# Side-chain replacements in a nanobody against a NIPSNAP domain-containing protein

The nanobody covers a helical surface of its target, a NIPSNAP domain-containing protein from Alphaproteobacteria. Leucines, alanines and a glycine make much of this surface nonpolar, while an arginine and a glutamate supply charge. Every structure and outcome described here is computed, and none rests on a binding measurement.

Target sequence: MIVEMRIYTLSFGSMVRYFELYRNLGQAIQWRTLGSPLGYYATEVGDLNQIVHLWRYASFADRAARRSALWQDAGWLAFAEAISPIIMAQESRLMIDAPLTSPEAHE

Starting nanobody sequence: EVQLVESGGGQVETGGSLRLSCQASGSLDSILLVAWFRQRPGKEREFVATIVVADSFTTYGSSVKGRFTISRDNAKSTVYLQMNSLKPEDTAVYYCYAMMKDSTSWGQGTQVTVSS

Residues are numbered sequentially along each chain, without an antibody numbering scheme. In the starting model, all three binding loops (CDR1, CDR2 and CDR3) meet the target, as do the nanobody's framework residues F37, F47 and W106. Each step modifies the template, meaning the best design so far, which at first is the starting nanobody.

## 1. L33P

The first replacement puts proline in place of L33, a CDR1 leucine that rests against the target's L25 and A78. Predicted affinity falls sharply, and the variant has no reliable placement on the target. Proline shortens the side chain's reach and constrains the backbone, either of which could spoil the fit.

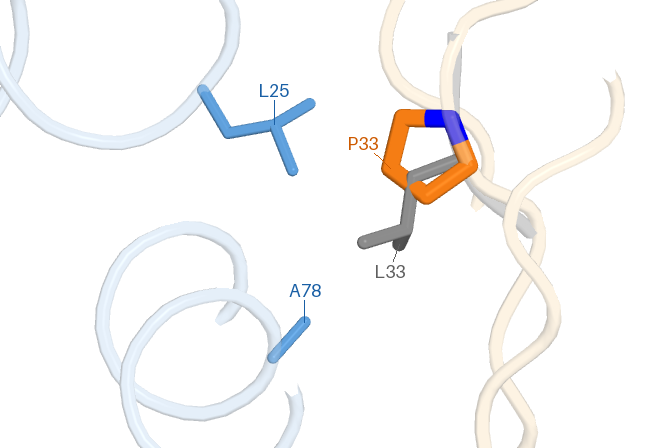
L33P is laid onto the template's pose beside target L25 and A78, with the old side chain gray, the new one orange and target residues blue. Throughout, dashed lines are the polar contacts of just the one model drawn; the text follows the consensus of the predictions, so the two can differ.

## 2. L33V

L33V exchanges the same leucine, which contacts target L25 and A78, for a smaller aliphatic residue. The variant scores far below the template. No convincing complex emerges, which suggests that nonpolar character alone is insufficient here. Valine may be too short to fill the space that leucine occupies.

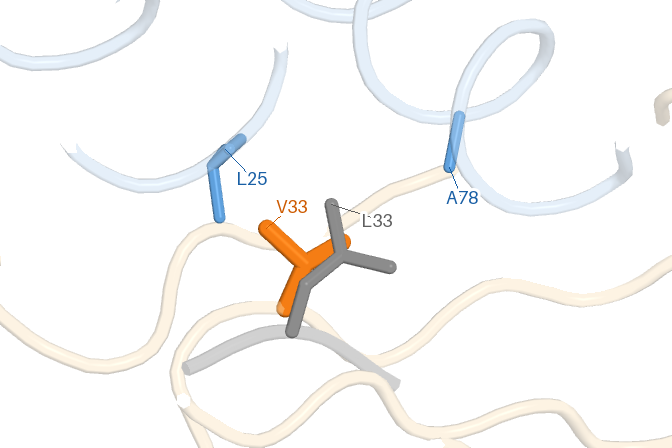
L33V is shown with target residues L25 and A78.

## 3. D55N

In CDR2, D55 forms a salt bridge with the target's R17, and D55N substitutes a neutral amide of similar size. The replacement is predicted to weaken binding and is not kept. N55 makes no stable contact, and the nanobody's F57 and T59 also lose their packing against target P85. The negative charge probably helps to hold this loop against the surface.

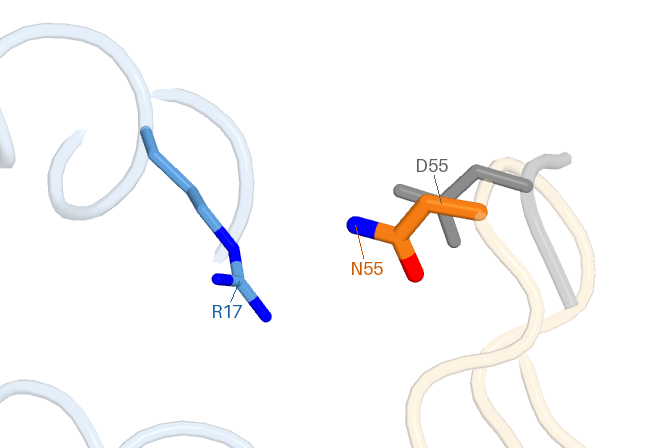
D55N is shown beside target R17.

## 4. L33I

L33I replaces the CDR1 leucine lying against target L25 and A78 with its isomer. The result is a much poorer predicted binder, with no well-defined binding orientation. Since size and hydrophobicity hardly change, shape is the likely cause: isoleucine branches one carbon closer to the backbone than leucine does.

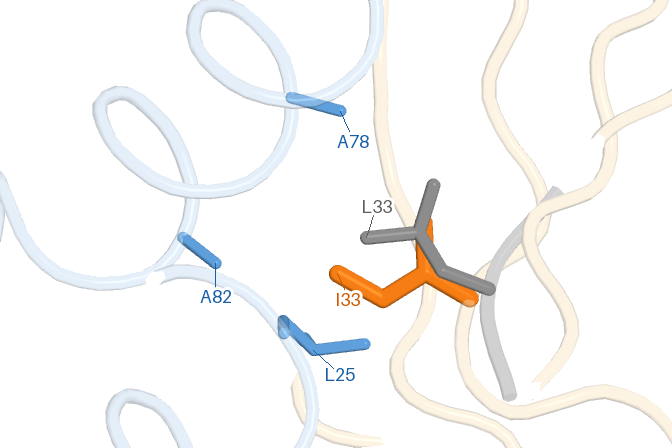
L33I appears with target L25, A78 and A82.

## 5. Y97S

The CDR3 residue Y97 lies over the target's A74 and G75 and forms a hydrogen bond with the G75 backbone. With Y97S, predicted affinity falls steeply, and the nanobody cannot be placed with confidence. Serine retains a hydroxyl, but it probably can neither reach the same backbone group nor cover the surface beneath the tyrosine ring.

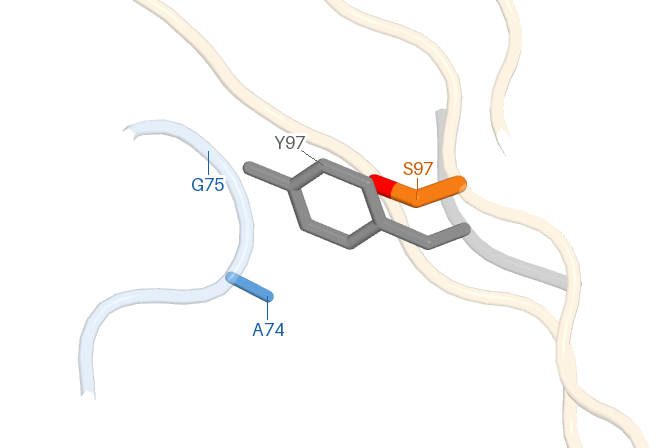
Y97S is shown with target A74 and G75.

## 6. M99R

M99R introduces arginine in CDR3, where methionine touches target L25 and G75. The variant greatly underperforms the template in silico, and its position on the target is uncertain. Both side chains are long and flexible, so a plausible explanation is the cost of moving a bulky charged group out of water and onto a nonpolar patch.

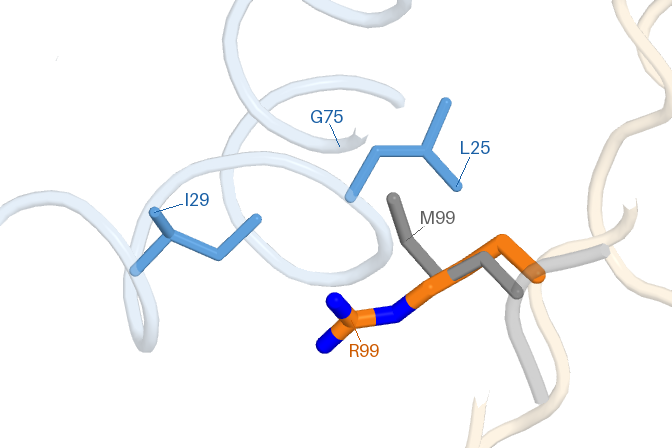
M99R appears alongside target L25, I29 and G75.

## 7. T59L

T59 in CDR2 contacts the target's E81, A82 and P85 and hydrogen-bonds to the E81 backbone. T59L is predicted to weaken binding severely. No dependable arrangement of the two proteins results. Leucine is larger than threonine and lacks its hydroxyl, so crowding or lost polarity could be responsible.

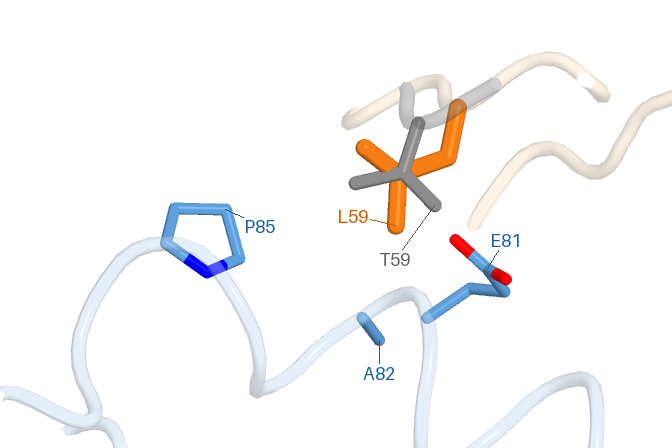
T59L is shown with target E81, A82 and P85.

## 8. V52I

V52I adds one carbon to a CDR2 valine that sits against target L21. The variant scores above the template and takes its place, so I52 is carried forward.

The isoleucine lightly brushes target R17, L21, L25 and A82. Elsewhere, the nanobody's F57 and T59 no longer pack against target P85, and T59 loses its hydrogen bond to the E81 backbone. A larger nonpolar side chain may fill the space more fully, but the contacts alone do not explain the gain.

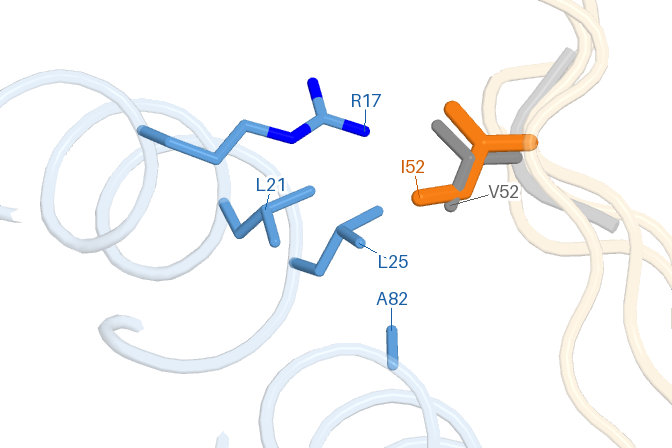
V52I appears among target R17, L21, L25 and A82.

## 9. T59L on the I52 template

T59L is now made in a template whose threonine rests against target E81 without the earlier hydrogen bond. Predicted affinity again falls a long way, and no credible pose is found. Loss of that bond therefore cannot account for both results. A need for a compact residue at this CDR2 position fits them better.

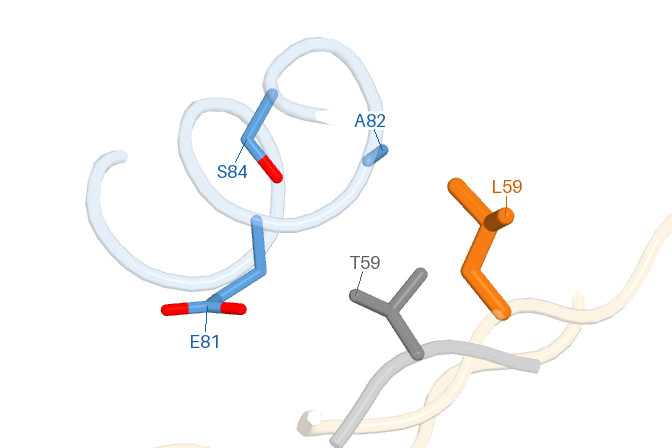
T59L is shown with target E81, A82 and S84.

## 10. Y97R

Y97R places arginine where the CDR3 tyrosine covers target A74 and G75 and bonds to the G75 backbone. This variant is a far poorer predicted binder than the template and has no clear docking position. Arginine has length and can donate hydrogen bonds, but its flexible, charged side chain apparently cannot stand in for a rigid aromatic ring tipped with a hydroxyl.

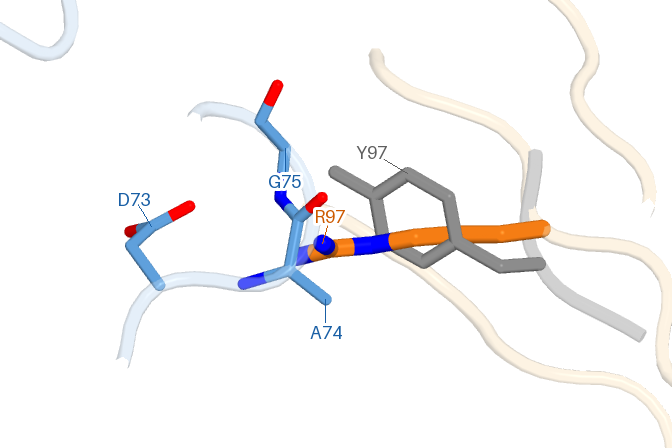
Y97R appears with target D73, A74 and G75.

## 11. L33I and Y97K

This step pairs L33I, at the CDR1 contact with target L25 and A78, with Y97K, at the CDR3 contact with target A74 and G75. The double variant scores far below the template, and the modelled complex is unreliable. L33I was already damaging in the starting design, and lysine lacks tyrosine's ring. Both may contribute, although their shares cannot be separated.

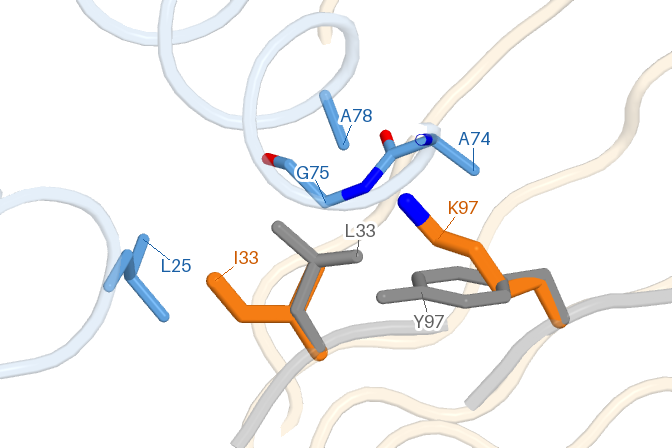
L33I and Y97K are laid onto the template's pose, with target L25, A74, G75 and A78.

## 12. L33Y and I52V

L33Y puts an aromatic ring in place of the leucine touching target L25 and A78. Alongside it, I52V restores valine where isoleucine grazes target R17, L21, L25 and A82. Together they are predicted to weaken binding greatly, leaving no trustworthy pose.

The variant amounts to the starting nanobody with L33Y alone. Because that nanobody forms a defined interface with V52, the loss of the pose points to the tyrosine, which may be too bulky.

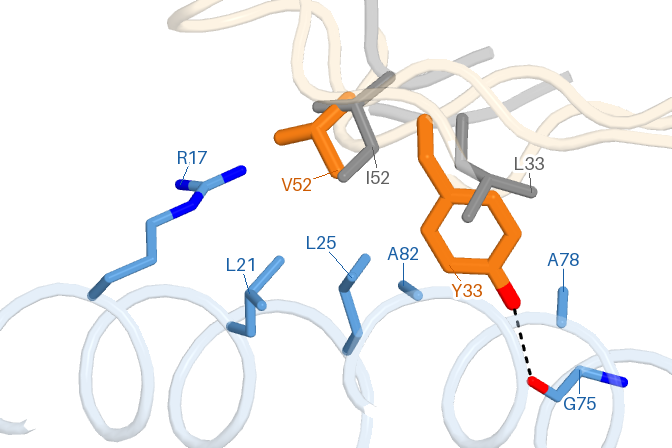
L33Y and I52V are shown with target R17, L21, L25, G75, A78 and A82.

## 13. L32K and F57Y

L32K alters a CDR1 leucine that contacts target L25, while F57Y adds a hydroxyl to a CDR2 ring that only skims target R17, A82 and P85. The pair outperforms the template in silico, and both replacements join I52 in the new template.

K32 maintains contact with L25 and gains a hydrogen bond to the backbone of target N24. Y57 settles against target A82 and bonds to its backbone. Each residue seems to combine a nonpolar portion for packing with a polar tip for the target's main chain. Neither is tested alone, so the gain belongs to the pair.

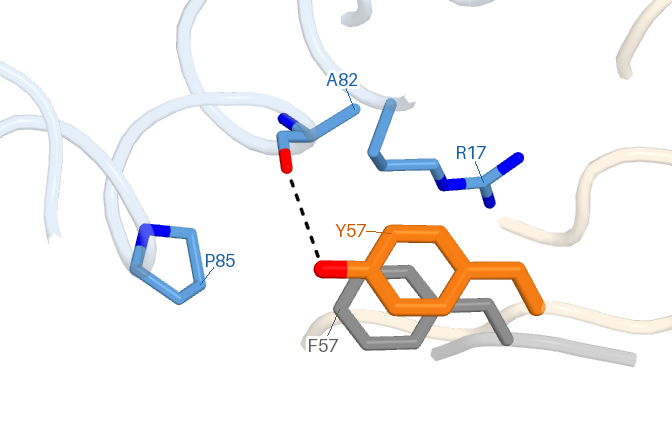
F57Y is shown with target R17, A82 and P85.

## 14. L33H

In the new template, the nanobody's L33 makes only glancing contact with target L25 and A78. Replacing it with histidine gives a much poorer predicted binder, whose placement is unresolved. A flat, polar ring probably fits badly in a space suited to leucine. Such sensitivity despite light contact suggests that L33 may also support the shape of CDR1.

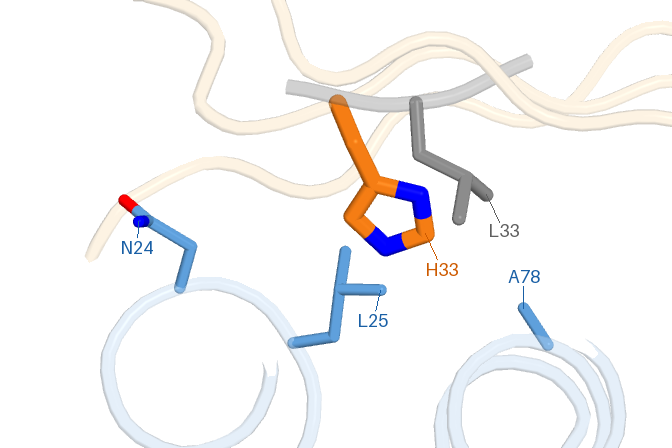
L33H appears with target N24, L25 and A78.

## 15. D29S

D29S removes a negative charge from a CDR1 position that has no persistent contact with the target. The variant scores about level with the template, which retains D29. Serine makes no lasting contact either, so the position probably contributes little to the interface.

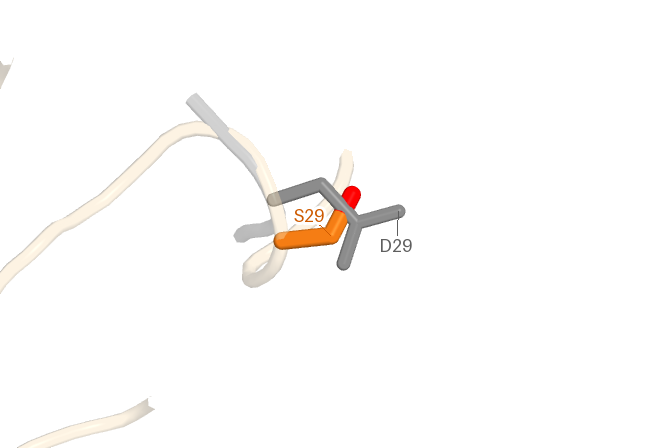
D29S is shown with no target residue near enough to be drawn.

## 16. Y97S on the K32, I52 and Y57 template

Y97S is repeated in the current template, where the tyrosine still covers target A74 and G75 and bonds to the G75 backbone. Predicted affinity falls drastically, and once more no binding geometry is well supported. The replacements adopted in CDR1 and CDR2 apparently cannot compensate for losing this CDR3 contact.

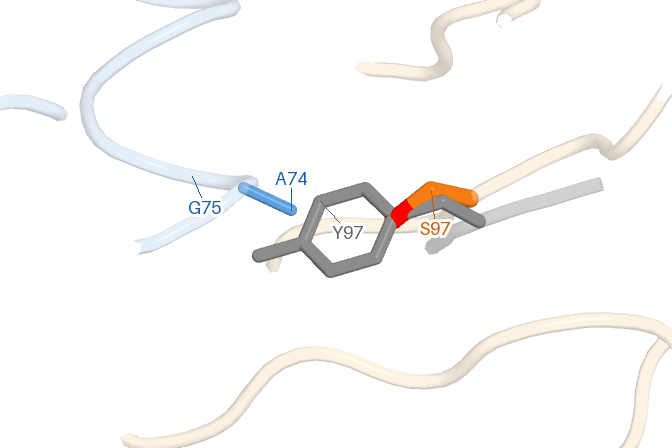
Y97S appears beside target A74 and G75.

## 17. D55E

D55E lengthens the acidic CDR2 side chain that pairs with target R17. Predicted affinity is essentially unchanged, and the template keeps D55. Glutamate forms the same salt bridge. Taken with the poorer result for asparagine, this suggests that charge matters more here than exact length.

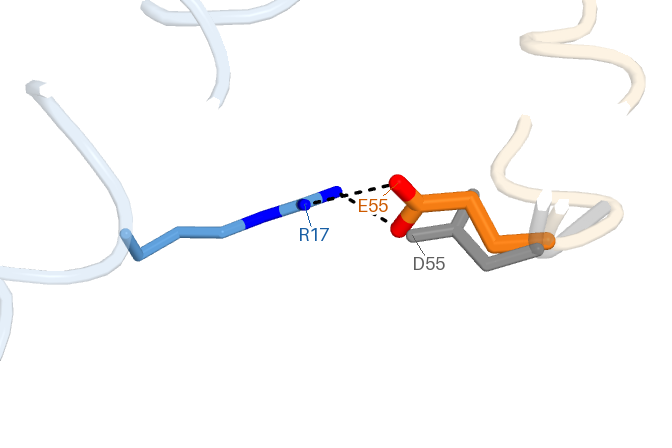
D55E is shown beside target R17.

## 18. L33R

L33R substitutes arginine for the CDR1 leucine that lightly touches target L25 and A78. The variant underperforms the template by a wide margin in silico and yields no confident model of the complex. A long, charged side chain is probably ill suited to a nonpolar site that rejects even leucine's close relatives.

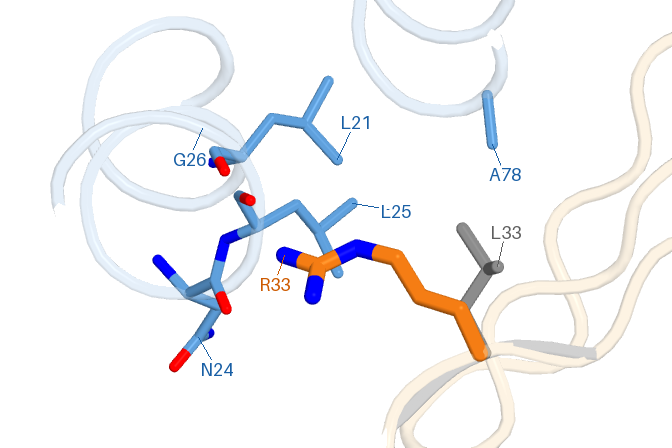
L33R is laid onto the template's pose, with target L21, N24, L25, G26 and A78.

## The resulting design and the target's preferences

The best design overall is the template from step 13, which carries L32K, V52I and F57Y. It is a far better predicted binder than the starting nanobody, although confidence in its modelled interface is moderate.

Final nanobody sequence: EVQLVESGGGQVETGGSLRLSCQASGSLDSIKLVAWFRQRPGKEREFVATIIVADSYTTYGSSVKGRFTISRDNAKSTVYLQMNSLKPEDTAVYYCYAMMKDSTSWGQGTQVTVSS

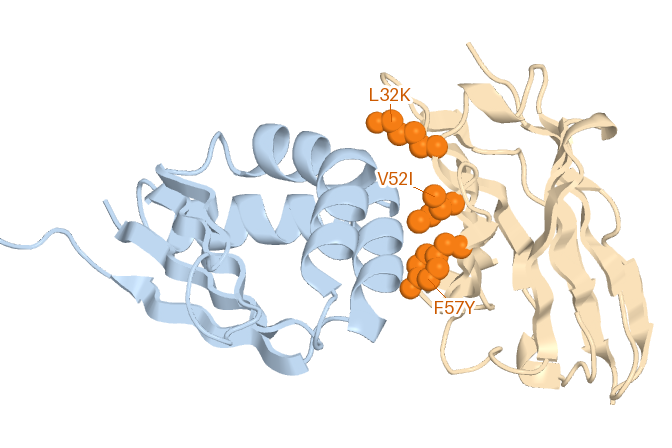
The whole final complex is shown with the target pale blue, the nanobody pale orange and the side chains that differ from the start as orange spheres.

The predictions favor close nonpolar packing over the target's helices. The nanobody's Y97 covers target A74 and G75, where small residues leave room for a ring and access to the backbone. Its M99 spans target L25 and G75, and I52, preferred over valine, also rests on L25 in the final model. Nanobody position 33 favors leucine over every alternative tried, despite its light contacts. The framework adds further aromatic packing, untested by replacement: F37 on target A74 and L77, F47 on E81, and W106 on A74.

Around this packing, the predictions favor polar groups with a specific partner. Nanobody position 55 calls for an acid, either aspartate or glutamate, to meet target R17. K32 and Y57, favored as a pair, reach the target backbone at N24 and A82 while also packing against the surface.

The changes to avoid, according to the predictions, are reshaping the nanobody's L33, exchanging Y97 for a small or basic residue, neutralizing D55, and placing arginine at 99 or leucine at 59.